Client: The target is a FeoA-like domain-containing ferrous iron transporter protein from Bacillota.

Target sequence: MDRKEITLDIAATQKEMTIIGVSGSQAQKTRMLQMGFTPGTRVRIIRRAPLADPLEIKVRGTRMVLRRDECRNIRVASAE

Starting minibinder: QNPSDEEKLRLFKEFLDEVKPSYPRRGKGAERFVRIAEDTMRKAIKDPEVRDKAEDLLKRLKEALQ

Here is the predicted structure of the unmutated complex.
């Protein structure tokens, strides 16, 4: 927790992060894991929308958008 | 300092134009993108005149990605 772990919604843009885990309800966790947000996977934010939602992210070579509250449930740490 | 509804529309349009080229047509990513864009604009835009413009923008987005 205290060793550079943050949630994806506050991560810096263009900074590669490593997923530590996913939180939230079991349904929310299952959905995020199915989308490829598994522990050990690299992820980064490409850009943020001006109205808080959505965030465009890159994971497993694929770009997708997530809602800010979904990103808040993805725990990440710096890849370095 | 909250932007006016017109400023919100302009800023969000710029964001949509930047993101849209990254999505293949008719994919699940495109469907998710459109759904989130719809939700965001409909929650943020209240002025009826600006809302009409926002709905036109969303319609064009859906057509571009279908």
């Amino acid at each position: 927790m205290d060793r550079k772990e943050i949630t994806l919604d506050i991560a810096a843009t263009q900074k590669e992060m490593t997923i530590i885990g996913v939180s939230g309800s079991q349904a929310q966790k299952t959905r995020m894991l199915q989308m490829g947000f598994t522990p050990g996977t690299r992820v980064r934010i490409i850009r943020r929308a001006p109205l808080a939602d959505p965030l465009e992210i890159k994971v497993r070579g694929t770009r997708m958008v997530l809602r800010r509250d979904e990103c808040r449930n993805i725990r990440v740490a710096s890849a370095e | 300092q909250n932007p006016s509804d017109e400023e919100k529309l302009r800023l969000f349009k710029e964001f949509l134009d930047e993101v849209k080229p990254s999505y293949p047509r008719r994919g699940k990513g495109a469907e998710r993108f459109v759904r989130i864009a719809e939700d965001t604009m409909r929650k943020a835009i209240k002025d009826p005149e600006v809302r009409d413009k926002a709905e036109d923008l969303l319609k064009r987005l859906k057509e571009a990605l279908q």

Consultant: Every structure and binding change here is computed, and none is measured.

Client: The first design has glutamate in place of the binder's Arg32, tyrosine in place of Phe33 and leucine in place of Ala44. Arg32 touches the target's Met35, hydrogen-bonds to its Val65 backbone and forms a salt bridge with its Glu70. Phe33 meets target Val65, and Ala44 grazes target Leu51. Does this bind better?

Consultant: No, predicted binding is worse, with no reliable placement. Glutamate may repel target Glu70, though any of the mutations could be responsible.

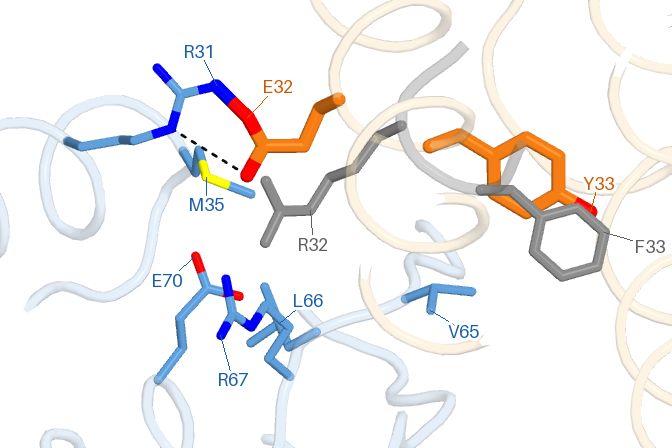
Glutamate in place of Arg32 and tyrosine in place of Phe33 near target Val65 and Glu70, with old side chains gray, new ones orange and target residues blue. Dashes in these pictures mark polar contacts in a single prediction; the text goes by what most predictions agree on, which may be fewer bonds.

Client: Does leucine in place of Arg32, the partner of target Glu70, weaken binding by itself?

Consultant: Yes, it is predicted to, and the pose becomes uncertain. Leucine can supply neither the salt bridge nor a side-chain hydrogen bond, which probably matters.

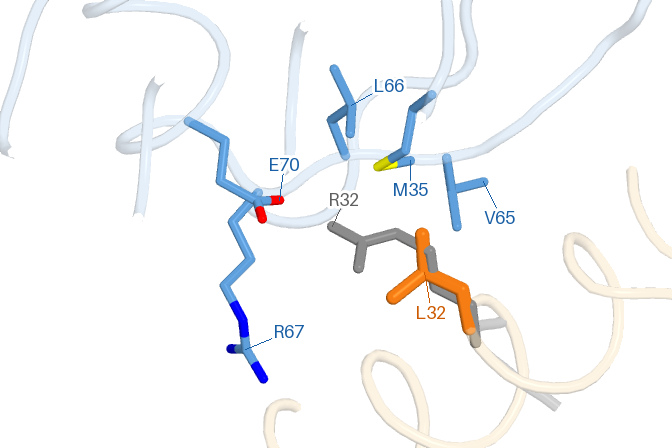
Leucine in place of Arg32, near target Met35, Val65 and Glu70.

Client: Take valine in place of Phe15, isoleucine in place of Val19 and phenylalanine in place of Arg32. Phe15 covers target Arg47 through Pro50 and Pro54, Val19 meets target Arg47 and Glu56, and Arg32 reaches target Glu70. Does that hurt or help?

Consultant: It hurts predicted binding, and no convincing complex emerges. Losing the broad ring or the charge could each explain it. The starting binder remains the working design.

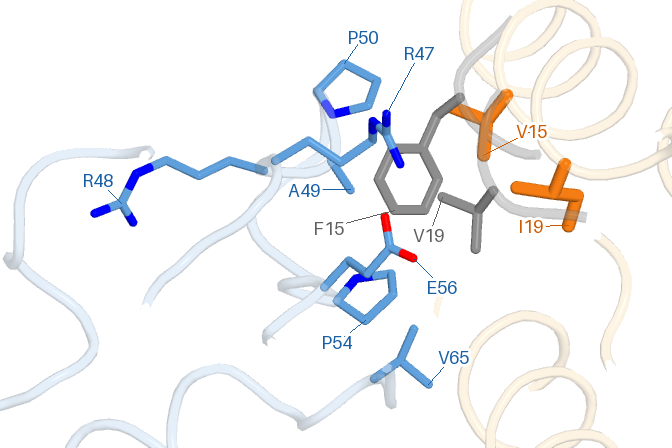
Valine in place of Phe15 and isoleucine in place of Val19, near target Arg47, Pro54 and Glu56.

Client: Binder Phe12 rests against target Pro50, Leu51 and Pro54. Does tyrosine in place of Phe12 leave binding unchanged?

Consultant: No, predicted binding rises greatly, and this becomes the working design. The ring still meets target Pro50 and Leu51, and tyrosine hydrogen-bonds to the backbone of target Asp53. Adding a polar tip while keeping the ring likely explains the gain.

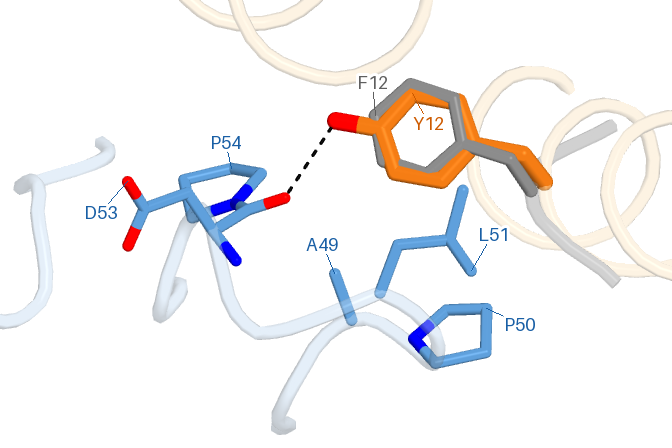
Tyrosine in place of Phe12, near target Pro50, Leu51 and Asp53.

Client: Binder Leu11 touches target Pro50, while Glu18 and Asp39 form salt bridges with target Arg47 and Arg67 respectively. What do serine in place of Leu11, lysine in place of Glu18 and serine in place of Asp39 do to the complex?

Consultant: They weaken it in the prediction. Ser11 still meets target Pro50 and Lys18 lies against target Arg47, but the salt bridges go, as does the hydrogen bond from binder Tyr12. Poorer charge matching is a plausible cause.

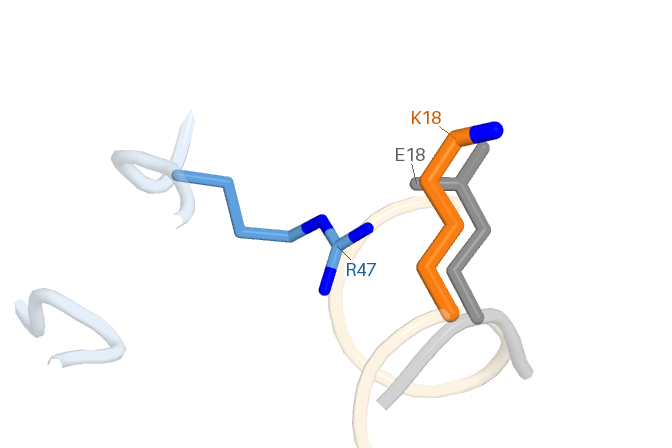
Lysine in place of Glu18, beside target Arg47.

Client: Binder Ile36 sits against target Asp53, Pro54, Val65 and Arg67. Does alanine in place of Ile36 improve binding?

Consultant: No, it is expected to bind worse. Alanine reaches only target Pro54, binder Phe15 loses some packing, and binder Tyr23 loses its hydrogen bond to target Val65. In this setting, the smaller side chain seems to loosen the fit.

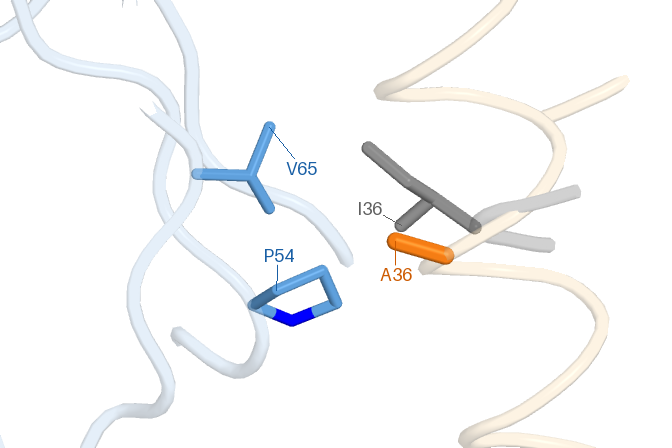
Alanine in place of Ile36, near target Pro54 and Val65.

Client: Binder Tyr12 touches target Pro50 and Leu51 and bonds to the Asp53 backbone. Does aspartate in place of Tyr12 weaken binding?

Consultant: Yes, severely in the prediction, leaving no trustworthy pose. A short, charged side chain probably cannot cover this nonpolar patch as a ring does, and may repel target Asp53.

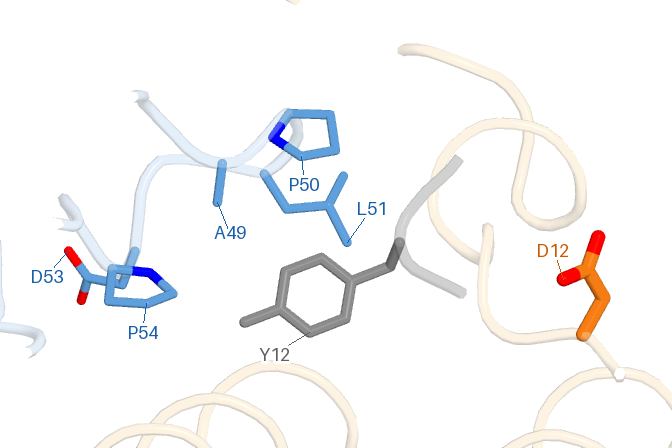
Aspartate in place of Tyr12, near target Pro50, Leu51 and Asp53.

Client: Does glycine in place of Leu11, which leans on target Pro50, hurt or help?

Consultant: It helps predicted binding and joins the working design. Glycine hardly reaches target Pro50, but binder Lys8 now does, while binder Pro3 meets target Leu51 and binder Phe15 meets target Leu55. Removing bulk may let the first helix settle differently, even though Tyr12 gives up its hydrogen bond.

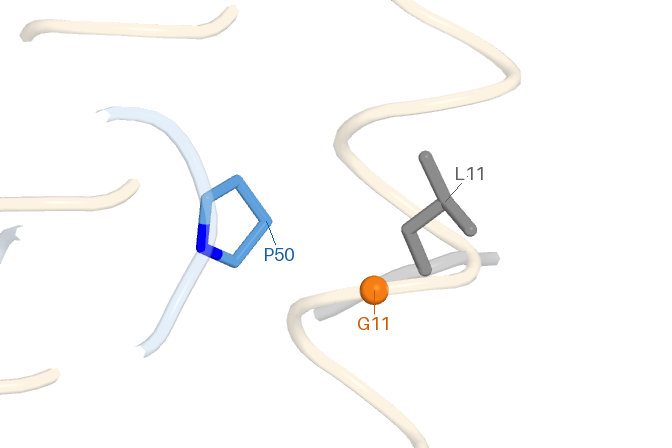
Glycine in place of Leu11, beside target Pro50.

Client: Binder Gln1 has no lasting contact with the target. Does asparagine in place of Gln1 leave binding unchanged?

Consultant: Yes, predicted binding is about the same. Asparagine makes no steady contact either, so Gln1 stays.

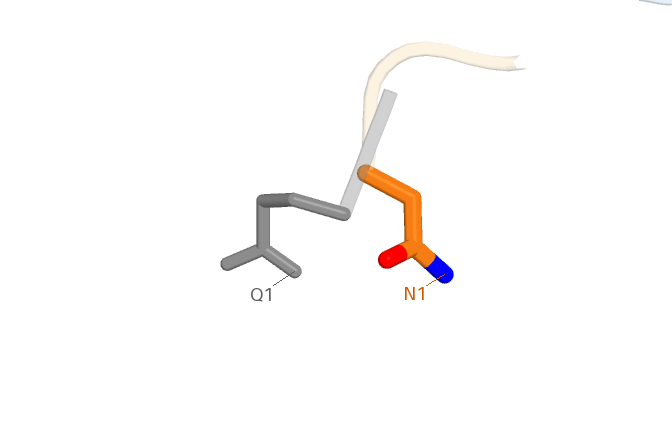
Asparagine in place of Gln1, with no target residue near enough to show.

Client: Consider leucine in place of Phe15, histidine in place of Arg35 and lysine in place of Ile36. Phe15 spans target Arg47 to Ala49, Pro54 to Glu56, and Val65. Arg35 brushes target Arg67, and Ile36 meets target Pro54, Val65 and Arg67. What happens to the complex?

Consultant: Its predicted strength drops sharply, with no dependable pose. Leucine may cover too little, and lysine may repel target Arg67, but their effects cannot be separated.

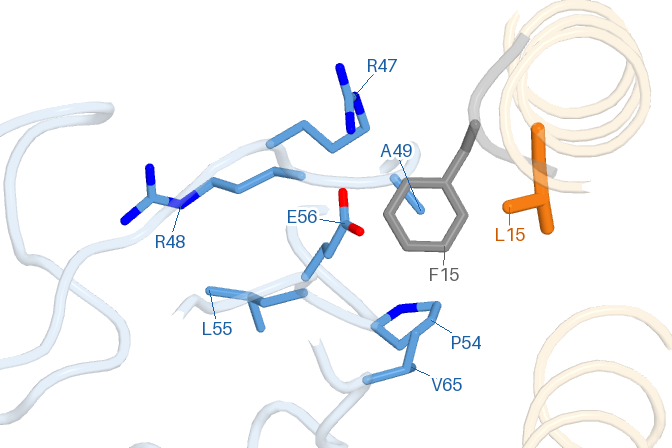
Leucine in place of Phe15, near target Arg47, Pro54 and Val65.

Client: Binder Arg32 now lies near target Arg31, still bonding to the Val65 backbone and pairing with Glu70. Does methionine in place of Arg32 improve binding?

Consultant: No, predicted binding is far worse and the placement is doubtful. Methionine is long and flexible but uncharged, so reach alone seems insufficient.

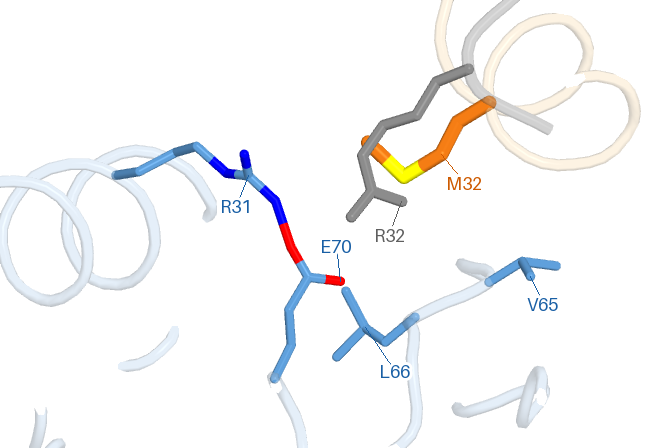
Methionine in place of Arg32, near target Arg31, Val65 and Glu70.

Client: Binder Tyr23, in a loop, touches target Val65 and hydrogen-bonds to its backbone. Does methionine in place of Tyr23 weaken binding?

Consultant: Yes, the prediction is weaker. Methionine only skims target Val65, without the hydrogen bond. Binder Tyr12 regains its own bond, but the contacts that came with Gly11 disappear, suggesting that the loop influences how the whole binder sits.

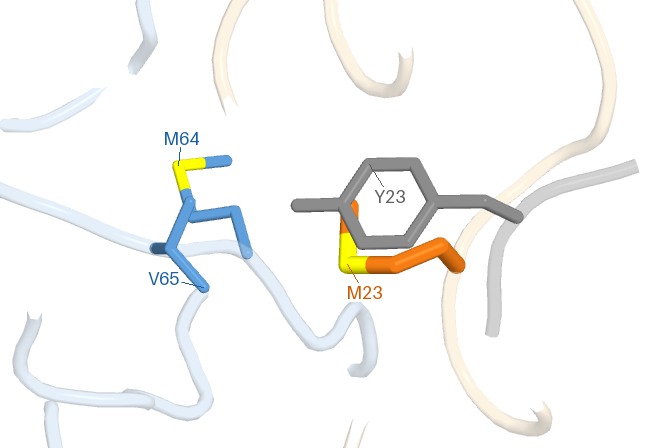
Methionine in place of Tyr23, near target Met64 and Val65.

Client: Now arginine in place of Lys8, glutamine in place of Tyr23 and valine in place of Ala44. Lys8 meets target Pro50 and Leu51, Tyr23 bonds to target Val65, and Ala44 grazes target Leu51. Do they hurt or help?

Consultant: They hurt predicted binding badly, and no clear pose remains. Losing Tyr23 may contribute, as with methionine, but the other mutations could too.

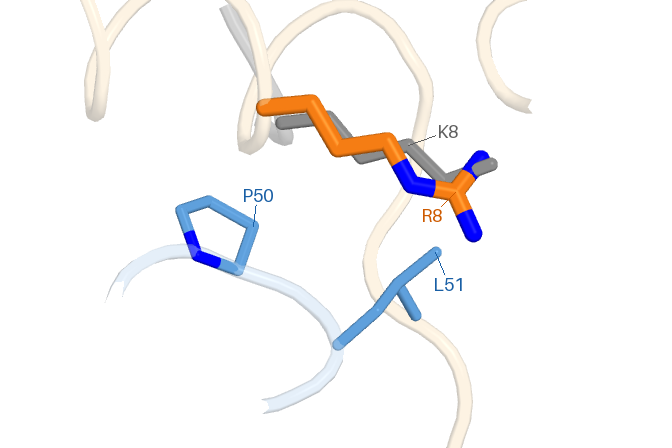
Arginine in place of Lys8, near target Pro50 and Leu51.

Client: Does glutamine in place of Arg32, which links target Val65 and Glu70, leave binding unchanged?

Consultant: No, computed binding falls steeply, without a credible pose. Glutamine can donate hydrogen bonds but is shorter and neutral, so polarity alone appears inadequate.

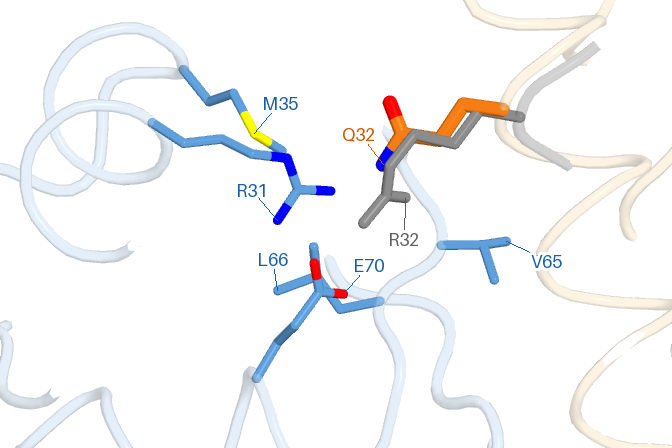
Glutamine in place of Arg32, near target Val65 and Glu70.

Client: With those same contacts at stake, what does valine in place of Arg32 do to the complex?

Consultant: It is predicted to weaken it greatly, leaving the placement unresolved. Like the other replacements here, valine lacks a positive charge for target Glu70, the likeliest shared problem.

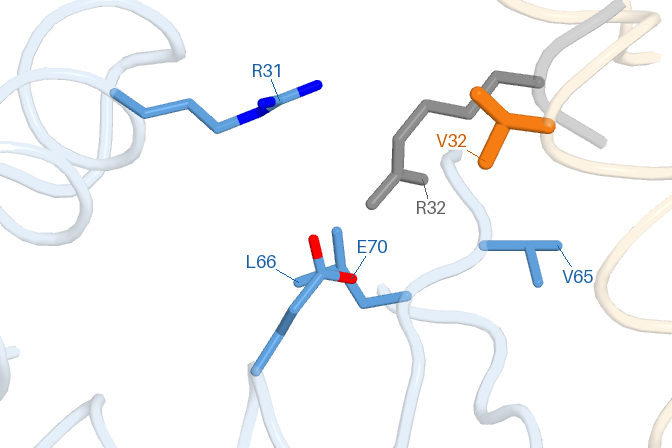
Valine in place of Arg32, near target Arg31, Val65 and Glu70.

Client: Binder Lys8 lies on target Pro50 and Leu51, which Gly11 and Ala44 respectively just brush. Do valine in place of Lys8, phenylalanine in place of Gly11 and methionine in place of Ala44 improve binding?

Consultant: No, expected binding is much worse, with no reliable arrangement. Added bulk may crowd the target's Pro50 loop, though no mutation is singled out.

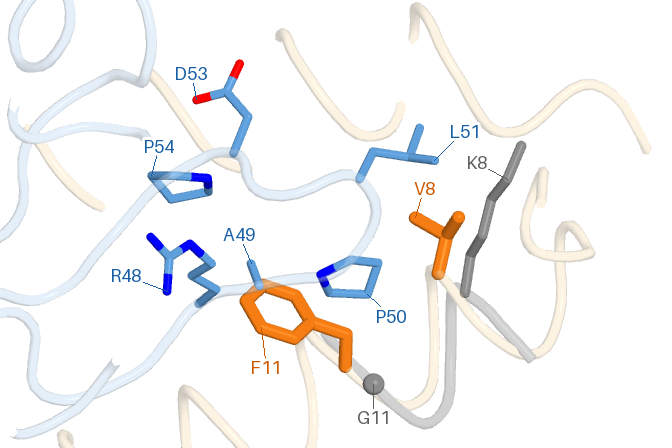
Phenylalanine in place of Gly11 and valine in place of Lys8, near target Pro50 and Leu51.

Client: Binder Phe15 nestles among target Arg47 to Ala49, Pro54 to Glu56, and Val65. Does tryptophan in place of Phe15 weaken binding?

Consultant: Yes, drastically in the prediction, and the pose is uncertain. The larger ring may not fit a site that seems closely matched to phenylalanine.

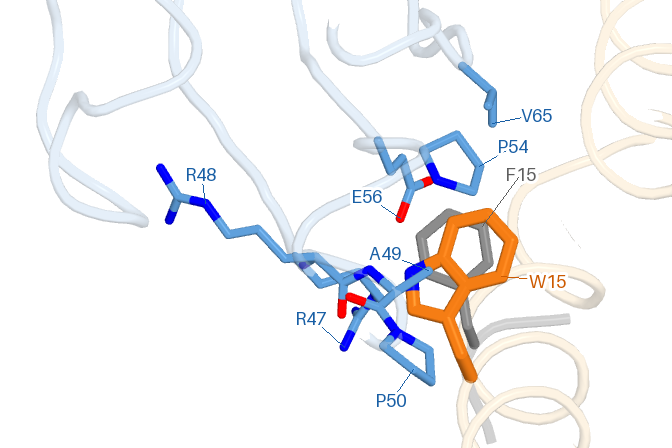
Tryptophan in place of Phe15, near target Arg47, Ala49 and Pro54.

Client: Take alanine in place of Ile36, alanine in place of Thr40 and aspartate in place of Glu49. Ile36 meets target Pro54, Val65 and Arg67, Thr40 meets target Asp53 and Pro54, and Glu49 has no steady target contact. Do they hurt or help?

Consultant: They help predicted binding, and all are kept. Ala36 touches target Pro54 and Arg67, Ala40 touches target Asp53 and Arg67, and Asp49 stays clear. Binder Tyr12 recovers its hydrogen bond, while Tyr23 lets go of target Val65. Ala36 alone was unfavorable before Gly11 arrived, so context matters. Shrinking neighboring helix positions together may allow a closer approach, but no single mutation earns the credit.

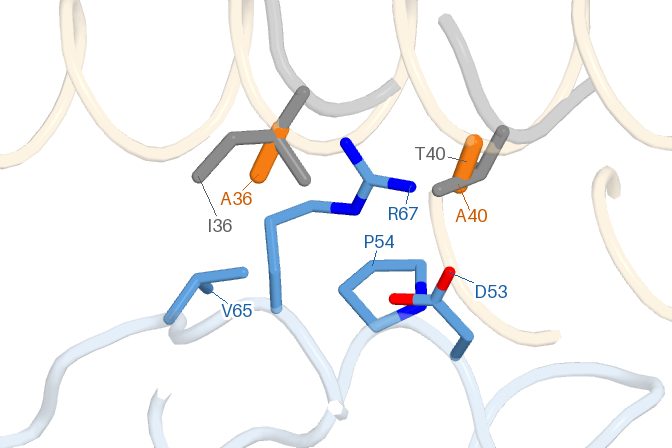
Alanine in place of both Ile36 and Thr40, near target Asp53, Pro54 and Arg67.

Client: Which design is best overall?

Consultant: That last one, carrying Gly11, Tyr12, Ala36, Ala40 and Asp49. It has a confidently modelled interface and is predicted to bind far better than the start.

Final sequence: QNPSDEEKLRGYKEFLDEVKPSYPRRGKGAERFVRAAEDAMRKAIKDPDVRDKAEDLLKRLKEALQ

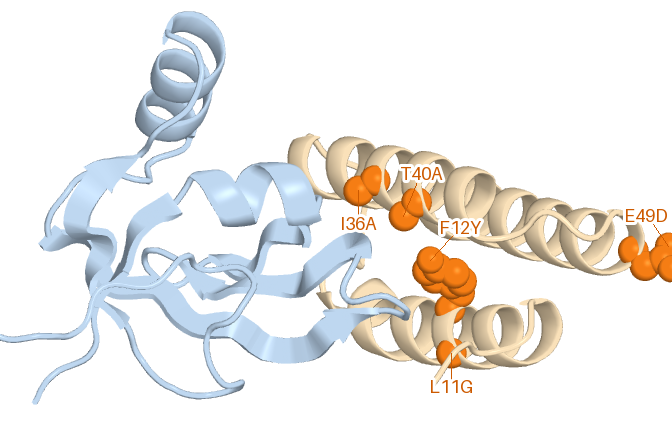
The final complex, with the target pale blue, the binder pale orange and side chains that differ from the start as orange spheres.

Client: So what does this target want from a binder?

Consultant: The predictions favor aromatic rings against the target's stretch from Arg47 to Glu56. Binder position 15 suits phenylalanine: tryptophan fares poorly, as do combinations containing valine or leucine. Position 12 suits tyrosine, which covers target Pro50 and can bond to the Asp53 backbone, although that bond comes and goes.

They also favor arginine at binder position 32, paired with target Glu70, over every replacement tried. Glu18 offers a matching charge to target Arg47, though it is never tested alone. Tyrosine beats methionine at binder position 23, but its contacts are absent from the final design.

Small side chains are favored at binder position 11 and, in combination, at 36 and 40. The predictions argue against removing the charge at 32, putting aspartate at 12, resizing Phe15 or shrinking Ile36 on its own, and more tentatively against crowding target Pro50 and Leu51.